# Mutating an antibody Fv against the 10 kDa chaperonin

The target was the 10 kDa chaperonin from Actinomycetes.

Target sequence (residues unprefixed): MARSEITAQPTSARDGLELSFESANADGNSVANTGQQVTVVRSSASSDRLVTQVTGGVVRGLALNDPDVTVPAGSTVVLGPWPTIYNQDDGTVHLDYDDETSLEVAVIEVG

Starting Fv (heavy chain H:, light chain L:, each numbered sequentially): VH: EVQLQQSGTVLARPGASVKMSCEASGYTGKLRIIHWVKQRPGQGLEWIGAILDVLNIASYIQKFKGKAKLTAVTSTTSVYMELSSLTNEDSAVYYCTLMDHQRILQYWGQGTLVTVSA VL: EIVLTQSPVTLSVTPGDSVSLSCRASRDINFALHWFQQTSHESPRLLIKYAFELDSGIPSRFSGSGSGTDFTLSINSVETEDFGMYFCQQFYSQPYTFGGGTKLEIK

Predicted complex (target, then binder):
Amino acid sequence: MARSEITAQPTSARDGLELSFESANADGNSVANTGQQVTVVRSSASSDRLVTQVTGGVVRGLALNDPDVTVPAGSTVVLGPWPTIYNQDDGTVHLDYDDETSLEVAVIEVG
Amino acid sequence: EVQLQQSGTVLARPGASVKMSCEASGYTGKLRIIHWVKQRPGQGLEWIGAILDVLNIASYIQKFKGKAKLTAVTSTTSVYMELSSLTNEDSAVYYCTLMDHQRILQYWGQGTLVTVSA
Amino acid sequence: EIVLTQSPVTLSVTPGDSVSLSCRASRDINFALHWFQQTSHESPRLLIKYAFELDSGIPSRFSGSGSGTDFTLSINSVETEDFGMYFCQQFYSQPYTFGGGTKLEIK
């Protein structure tokens, strides 16, 4: 029904990071984007998945196209960091999936 | 000042494996994404893959899956690339480069020359 | 995978000439393209980010333009230190890829 927000998890150089994953939401996910986050997408699927970054940005009067990334079957990919020109009006980056099943997502604060 | 220091020149025989290192210093961020790039003599640049060092998570171009293995030790600033089943086509300079928060390959190591000869 | 095609492969010029280098993407990549310079025996150096934004410390004789699939790096009045290789690199989609390069050489 509505996008699910994923909250960025902080990192520490000395403490390591136990990363918490959430299931990808059927209606997509949103991430508050300061330009200093990365998103990790982990797949246990038997086929490839497509993750699309839905942009709200405009540069020189032109709408930005929506970049996408193939997540190979059983693979993990790291997305971002995203420049803030990719943000929706509310300061978030939207993630859409062609098939959200067997995808898990986590967001990490860089820096 | 951010600096990436790579391990020295490698001479290897076909079929062998080689492991090279990349050590970052001066980077104050807690999350490092190190990319690896191949350059054959007189040729262009070819992206191999990247590693998110704190989580030891790597992504590769399809061509290098099974050829290259990227690893990191979370207690250090070092990442490693191992190349296996070496052939003459693996002879190249291999660069590590640190990606900044804007997805820019801002910082580059000096390169590791790998020479594979029979 | 996104293929970047650079042309010309080699460009021979005299210092003082103005030149344009082309990079064409196999699909629409918006502004998600960087330009790198590599002078002999050195690591690549970032010149232009996001197709048009000069990196800090890069001389104003360099400029970038384009979006979508067609991108141009321009050098107004080439200087002797500008000779070397130029690569475009896309960061729109993994796997990230580089163009084959344009060699700028003295005529």
């Amino acid at each position: 029904m509505a996008r699910s927000e994923i909250t960025a998890q902080p990192t520490s150089a000395r403490d390591g990071l136990e990363l918490s994953f959430e299931s990808a939401n059927a209606d997509g996910n949103s991430v508050a984007n300061t330009g200093q986050q990365v998103t990790v997408v982990r797949s246990s699927a038997s086929s490839d998945r497509l993750v699309t970054q839905v942009t709200g940005g405009v540069v020189r009067g032109l709408a930005l196209n929506d970049p996408d990334v193939t997540v190979p079957a059983g693979s993990t990919v790291v997305l971002g960091p995203w420049p803030t020109i990719y943000n929706q009006d509310d300061g978030t980056v939207h993630l859409d999936y062609d098939d959200e099943t067997s995808l898990e997502v986590a967001v990490i604060e860089v820096g | 000042e951010v600096q990436l220091q790579q391990s020295g020149t490698v001479l290897a025989r076909p079929g062998a494996s080689v492991k090279m290192s990349c050590e970052a210093s001066g980077y104050t961020g807690k999350l490092r994404i190190i990319h690896w790039v191949k350059q054959r003599p007189g040729q262009g640049l070819e992206w191999i893959g990247a590693i998110l060092d704190v989580l030891n998570i790597a992504s590769y171009i399809q061509k290098f899956k099974g050829k290259a293995k990227l690893t990191a030790v979370t207690s250090t600033t070092s990442v490693y690339m191992e190349l296996s089943s070496l052939t003459n086509e693996d002879s190249a300079v291999y660069y590590c480069t640190l990606m900044d928060h804007q997805r820019i390959l801002q910082y580059w190591g000096q390169g590791t020359l790998v020479t594979v000869s029979a | 995978e996104i293929v970047l095609t650079q042309s010309p492969v080699t460009l021979s010029v005299t210092p003082g000439d103005s030149v344009s280098l082309s990079c064409r993407a196999s699909r629409d990549i918006n502004f998600a393209l960087h330009w790198f310079q590599q002078t002999s025996h050195e690591s690549p150096r970032l010149l232009i980010k996001y197709a048009f934004e000069l990196d800090s410390g890069i001389p104003s004789r360099f400029s970038g333009s384009g979006s979508g699939t067609d991108f141009t790096l321009s050098i107004n009045s080439v200087e002797t230190e500008d000779f070397g290789m130029y690569f475009c690199q896309q960061f729109y989609s993994q796997p990230y890829t580089f163009g084959g390069g344009t060699k700028l050489e003295i005529k």

All structures and binding effects here were computed, not measured.

## L:Y50F

L:Tyr50, in CDR-L2, rested against the target's Pro83. The L:Y50F mutant showed about the same predicted binding as the start. The phenylalanine held no steady target contact, which suggested that neither the hydroxyl nor the Pro83 contact contributed much. The starting Fv remained the working design.

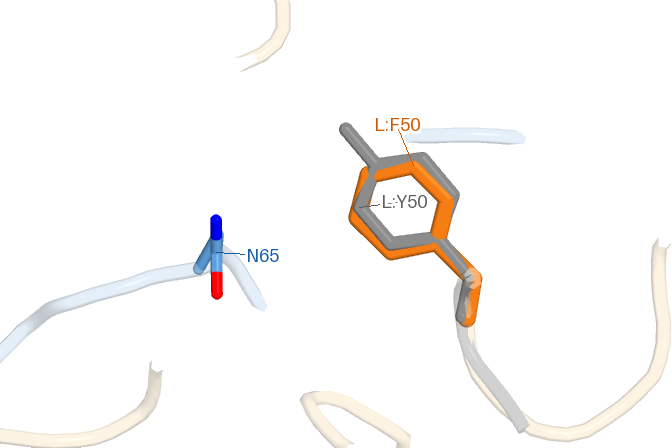
L:Y50F with the old binder laid onto the new pose, showing the old side chain in gray, the new in orange and target Asn65 in blue. Each close-up shows one of several predicted models, with close polar atoms joined by dashes; the text goes by what most predictions agree on, which may be fewer bonds.

## H:K30Y

H:Lys30, in CDR-H1, lay against Thr11 in a target loop. The predicted consequence of H:K30Y was weakened binding. The mutant could not be placed reliably on the target, so no contacts were available to explain the loss. Lysine stayed.

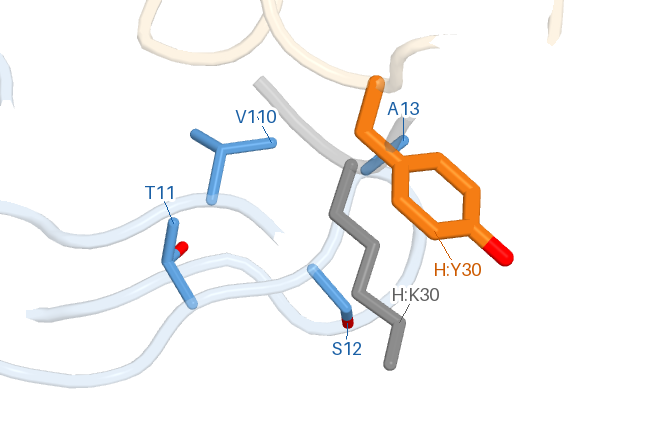
H:K30Y with target Thr11, Ser12, Ala13 and Val110.

## L:F31E and L:S93M

L:Phe31 in CDR-L1 touched Val59, while L:Ser93 in CDR-L3 only grazed Asp68. Put simply, L:F31E with L:S93M was expected to make the Fv stick less tightly. No dependable bound structure emerged, and neither mutation could be blamed alone. Both were dropped.

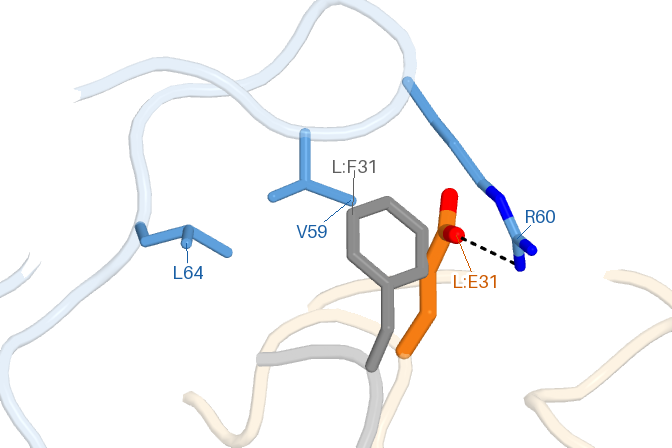
L:F31E with target Val59, Arg60 and Leu64.

## H:Q102K

H:Gln102, in CDR-H3, made marginal contact with Pro83. According to the structural model, H:Q102K decreased binding. The mutant's position on the target was uncertain, leaving open whether the added positive charge was responsible. Glutamine was retained.

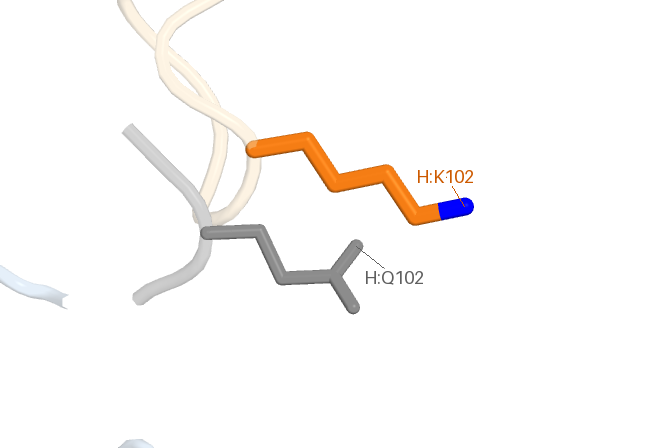
H:Q102K, with no target residue close enough to be drawn.

## H:V54P

H:Val54, in CDR-H2, had no consistent contact with the target. The H:V54P mutant showed greatly improved predicted binding and became the working design.

The proline nestled against Arg14 and Leu17. Beside it, H:Asp53 gained a salt bridge to Arg14 and H:Leu52 reached Val38, while framework residue H:Lys65 hydrogen-bonded to Ser75. Because proline restricts backbone rotation, it may have held CDR-H2 in a shape that let its neighbours engage as well.

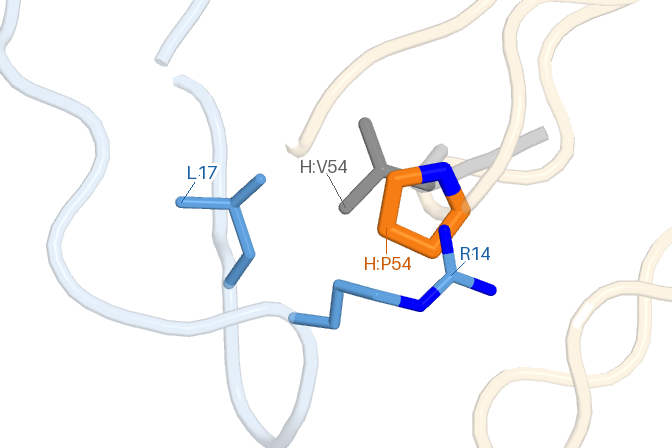
H:V54P with target Arg14 and Leu17.

## H:H101Y

H:His101, in CDR-H3, hydrogen-bonded to Gln36 and leaned on Pro81 and Val110. The computed consequence of H:H101Y was preserved binding. Tyrosine touched the same residues, hydrogen-bonding instead to the Val110 backbone. H:Ile57 gained Leu19, but contacts with Ser12, Asn65 and Pro83 were lost elsewhere. The exchange apparently balanced out, and histidine stayed.

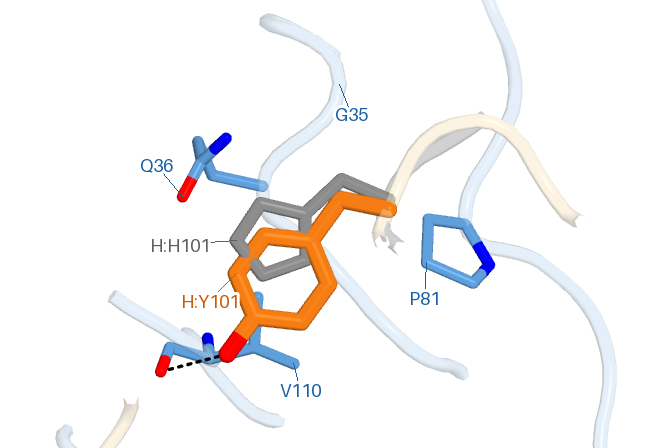
H:H101Y with target Gly35, Gln36, Pro81 and Val110.

## H:R103G and L:Y92F

H:Arg103 in CDR-H3 lay over Gly80 and Pro81. L:Tyr92 in CDR-L3 touched Pro67 and hydrogen-bonded to the Asp66 backbone. In short, H:R103G with L:Y92F was predicted to make the Fv stick more tightly, and both joined the working design.

The glycine scarcely reached Pro81, the phenylalanine settled along Asn65, Asp66 and Pro67, and L:Ser93 gained a hydrogen bond to Asp68. The ring may have fitted this loop better without its hydroxyl, or removing a long, charged side chain may have eased CDR-H3's approach. The contributions were not separated.

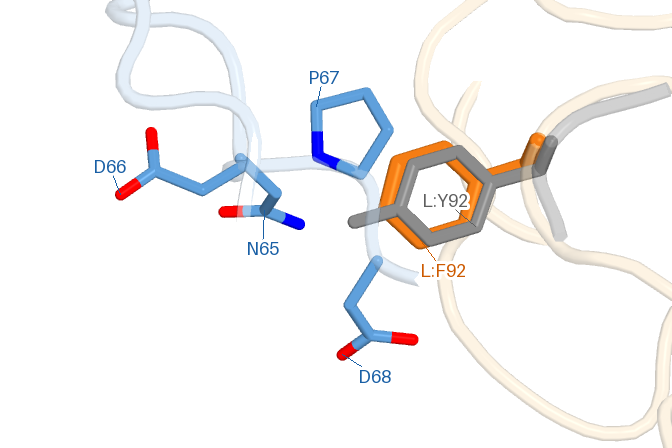
L:Y92F with target Asn65, Asp66, Pro67 and Asp68.

## L:F31D

L:Phe31 now contacted both Val59 and Arg60. In the structural model, L:F31D left binding essentially unaffected. Aspartate formed a salt bridge with Arg60 and a hydrogen bond to Tyr86, while heavy-chain contacts with Pro81 and Glu18 lapsed. Polar interactions seemed to substitute for aromatic packing without surpassing it, so phenylalanine remained.

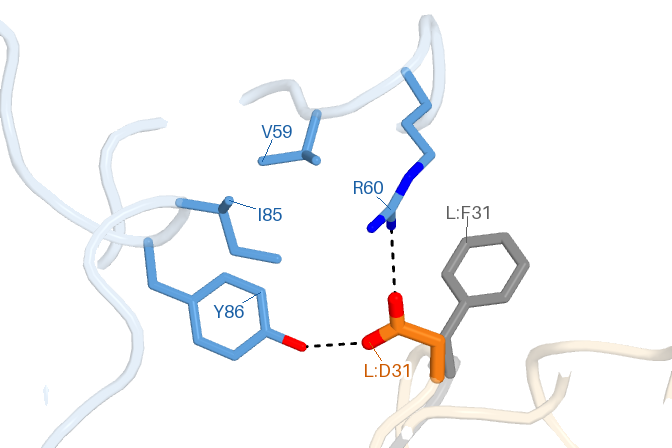
L:F31D with target Val59, Arg60, Ile85 and Tyr86.

## L:S93T

L:Ser93 hydrogen-bonded to both the backbone and the side chain of Asp68. The L:S93T mutant showed roughly unchanged computed binding. Threonine kept only the backbone bond, suggesting that the bond to the carboxylate was dispensable. The mutation was not adopted.

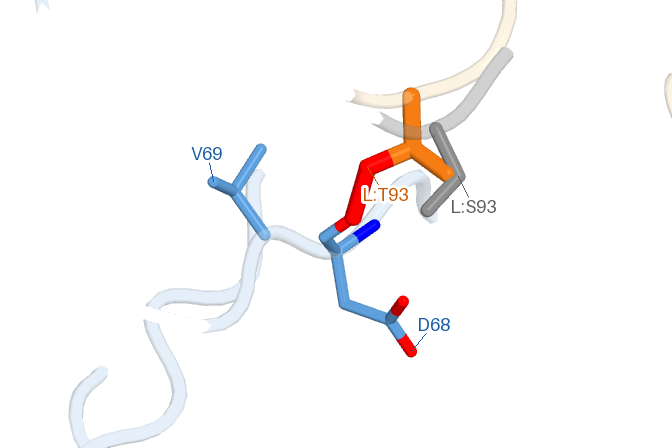
L:S93T with target Asp68 and Val69.

## H:I33V and H:S59L

H:Ile33 in CDR-H1 touched Val38 and Pro81, and H:Ser59 in CDR-H2 skimmed the strand from Thr76 to Val78. The predicted consequence of H:I33V with H:S59L was severely weakened binding.

Valine kept Pro81 but lost Val38, and leucine found no stable partner. H:Lys30 let go of Ser12 and Arg14, and H:Leu31 of Thr11. The shorter valine may have left a gap, or the bulkier leucine may have fitted poorly beside the strand; either could have shifted CDR-H1. Both were discarded.

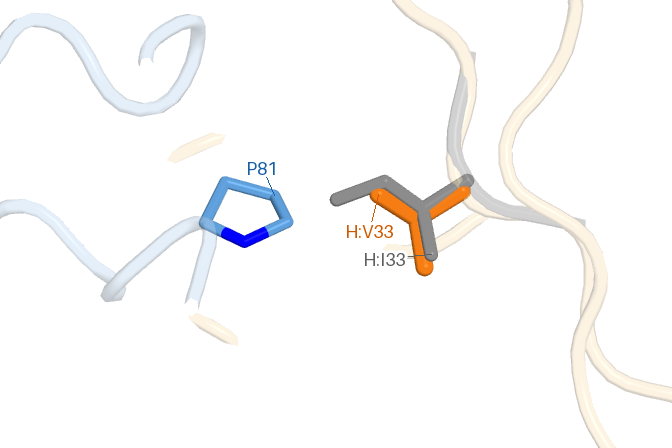
H:I33V with target Pro81, the old binder laid onto the new pose.

## H:R32W and L:N30M

H:Arg32 in CDR-H1 sat near the similarly charged Arg14. L:Asn30 in CDR-L1 touched Leu64 and Asn65 and hydrogen-bonded to the Asn65 backbone. Put simply, H:R32W with L:N30M loosened the Fv's modelled grip, and neither was kept.

Tryptophan made no lasting contact, and methionine touched Leu64 and Tyr86 without the Asn65 bond. Backbone bonds from H:Lys30 and H:Leu31 to Val110 disappeared, although contacts formed with Gly111, Leu19 and Gln36. The lost hydrogen bonds may have outweighed any relief of charge repulsion.

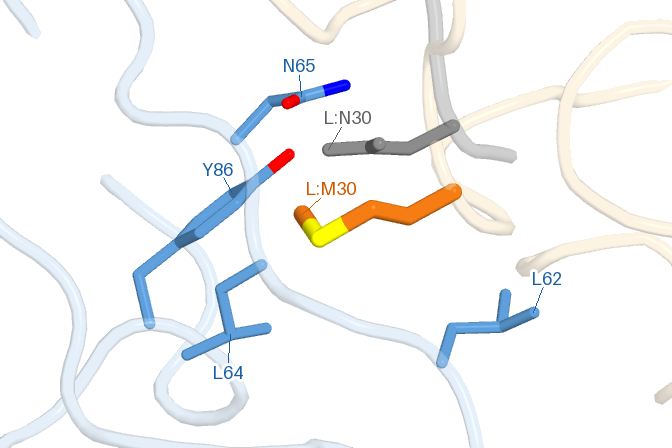
L:N30M with target Leu62, Leu64, Asn65 and Tyr86.

## L:F52V

L:Phe52, in CDR-L2, lay against Arg60. According to the model, L:F52V left binding about where it was. The smaller valine only brushed Arg60, implying that the ring's contact had been worth little. The working design did not change.

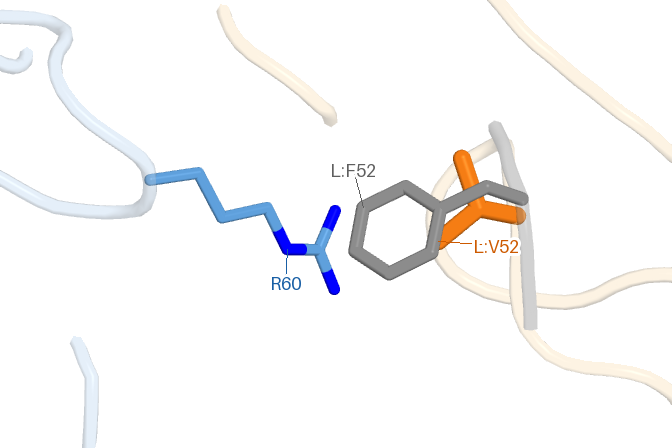
L:F52V with target Arg60.

## H:Y27W and L:F52D

H:Tyr27 in CDR-H1 just reached Val110, and L:Phe52 still rested on Arg60. The mutant carrying H:Y27W and L:F52D showed little change in predicted binding.

Tryptophan had no regular partner, while aspartate made a salt bridge with Arg60. L:Tyr50 gained a backbone hydrogen bond to Arg60 and L:Phe31 reached Leu64, but H:Ile33 lost Pro81. The cost of pulling charges out of water may have cancelled the salt bridge's benefit. Neither mutation was carried forward.

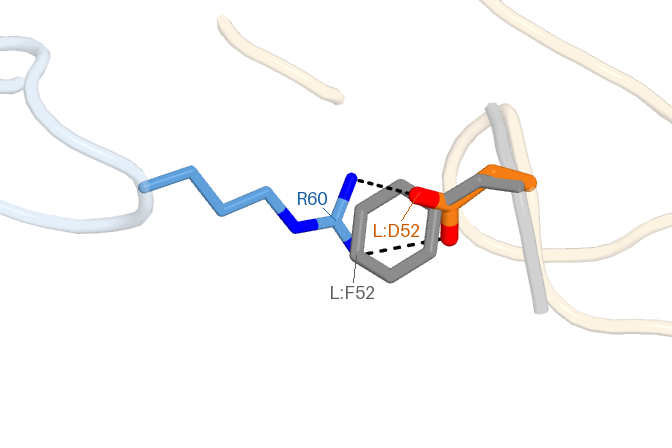
L:F52D with target Arg60.

## H:P54H and L:N30H

H:Pro54 sat against Arg14 and Leu17, and L:Asn30 held Leu64 and Asn65. The computed consequence of H:P54H with L:N30H was weakened binding.

H:His54 only skirted Ser12, Ala13 and Arg14, and H:Lys30 lost its backbone bond to Arg14. L:His30, like the earlier methionine, touched Leu64 and Tyr86 but gave up Asn65. Losing either proline's fit or asparagine's hydrogen bond could have accounted for the decline. Both mutations were set aside.

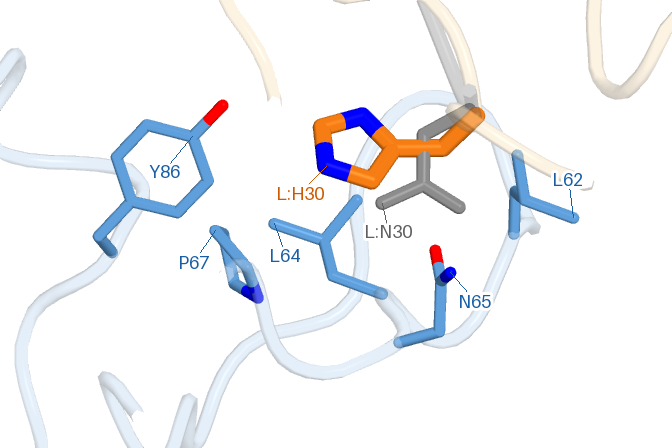
L:N30H with target Leu62, Leu64, Asn65, Pro67 and Tyr86.

## H:L55Y and L:A32M

H:Leu55 in CDR-H2 ran along Leu17, Glu18 and Leu19, while L:Ala32 in CDR-L1 hardly reached Tyr86. In plain terms, H:L55Y with L:A32M was expected to make the Fv hold on more tightly. Both entered the working design.

Tyrosine hydrogen-bonded to Thr11 and lay among Thr11, Leu17, Leu19 and Ile108. Methionine extended to Pro83 and the helical Tyr86. H:Lys30 gained a bond to the Ser12 backbone and H:Leu52 met Val78, though CDR-H1 gave up its backbone bonds to Val110. Both larger side chains plausibly filled unused space, but neither was tested alone.

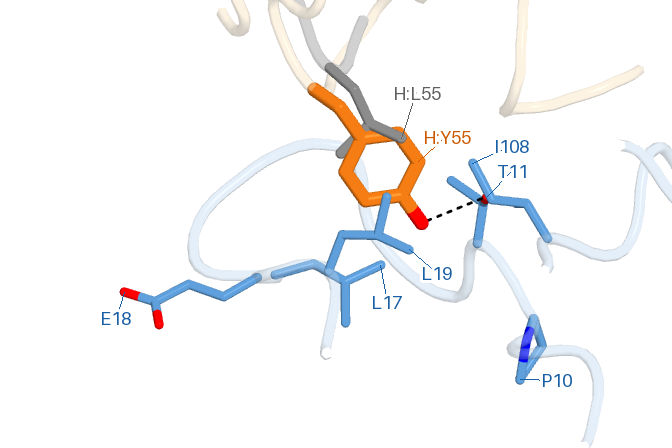
H:L55Y with target Pro10, Thr11, Leu17, Glu18, Leu19 and Ile108.

## H:L52F and L:S93L

H:Leu52 in CDR-H2 touched Val78, and L:Ser93 hydrogen-bonded to the Asp68 backbone. The structural model indicated that H:L52F with L:S93L decreased binding.

Phenylalanine spread across the strand residues Val38, Val40, Val78 and Ile108. Leucine, however, lost the Asp68 bond, and its neighbours L:Phe92 and L:Gln94 lost Asp66 and Val69, respectively. Loosening of CDR-L3 may have outweighed the extra packing, though the larger ring could also have introduced strain. Neither was retained.

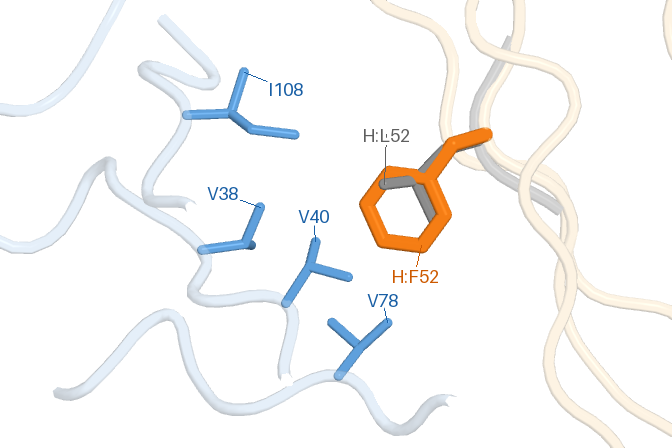
H:L52F with target Val38, Val40, Val78 and Ile108.

## H:I57P

H:Ile57, in CDR-H2, pressed against Phe21. The H:I57P mutant showed sharply reduced predicted binding. Proline lost Phe21 and merely grazed Thr76, while H:Lys30 lost its hydrogen bonds to Ser12 and Arg14. Besides removing a hydrophobic contact, proline probably imposed an unsuitable backbone shape here, in contrast to H:Pro54. Isoleucine stayed.

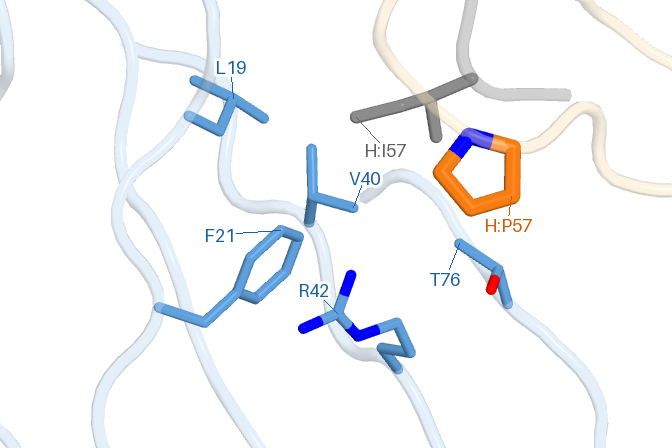
H:I57P with target Leu19, Phe21, Val40, Arg42 and Thr76.

## The resulting design

The best design overall carried H:V54P, H:L55Y, H:R103G, L:A32M and L:Y92F. It was predicted to bind far better than the start, and its interface was modelled with confidence.

Final Fv: VH: EVQLQQSGTVLARPGASVKMSCEASGYTGKLRIIHWVKQRPGQGLEWIGAILDPYNIASYIQKFKGKAKLTAVTSTTSVYMELSSLTNEDSAVYYCTLMDHQGILQYWGQGTLVTVSA VL: EIVLTQSPVTLSVTPGDSVSLSCRASRDINFMLHWFQQTSHESPRLLIKYAFELDSGIPSRFSGSGSGTDFTLSINSVETEDFGMYFCQQFFSQPYTFGGGTKLEIK

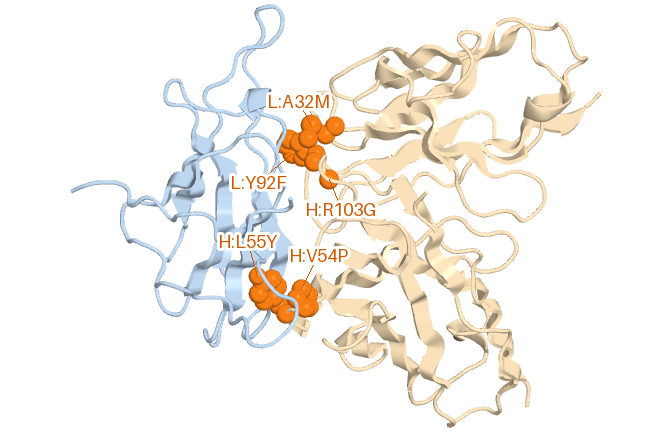
The final complex, with the target in pale blue, the binder in pale orange and the side chains that differ from the start as orange spheres.

## What the predictions favored

The predictions favored a CDR-H2 fitted closely to the target loop from Thr11 to Leu19. Rigid H:Pro54 had the clearest support, as the only gain traced to a single mutation. Around it, acidic H:Asp53 paired with Arg14, H:Tyr55 offered both a ring and a hydroxyl, and hydrophobic H:Ile57 covered Phe21. In CDR-H1, H:Lys30 held the same loop and H:Ile33 reached Val38.

On the light chain, the favored design had compact hydrogen-bonding residues, L:Asn30 and L:Ser93, against the Asn65 and Asp68 backbones. Aromatic L:Phe92 lay along that loop, and the long, nonpolar L:Met32 reached Pro83 and Tyr86. These preferences, like that for H:Gly103, came from paired mutations and were less certain.

The predictions argued against proline at H:57, tyrosine at H:30, lysine at H:102 and the combination of H:I33V with H:S59L. Every pair that put a bulky residue at L:30 or L:93 also fared worse, and salt bridges to Arg60 brought no net gain. Extra contacts alone did not ensure tighter predicted binding, particularly when existing hydrogen bonds to the Arg14 and Asn65 loops were lost.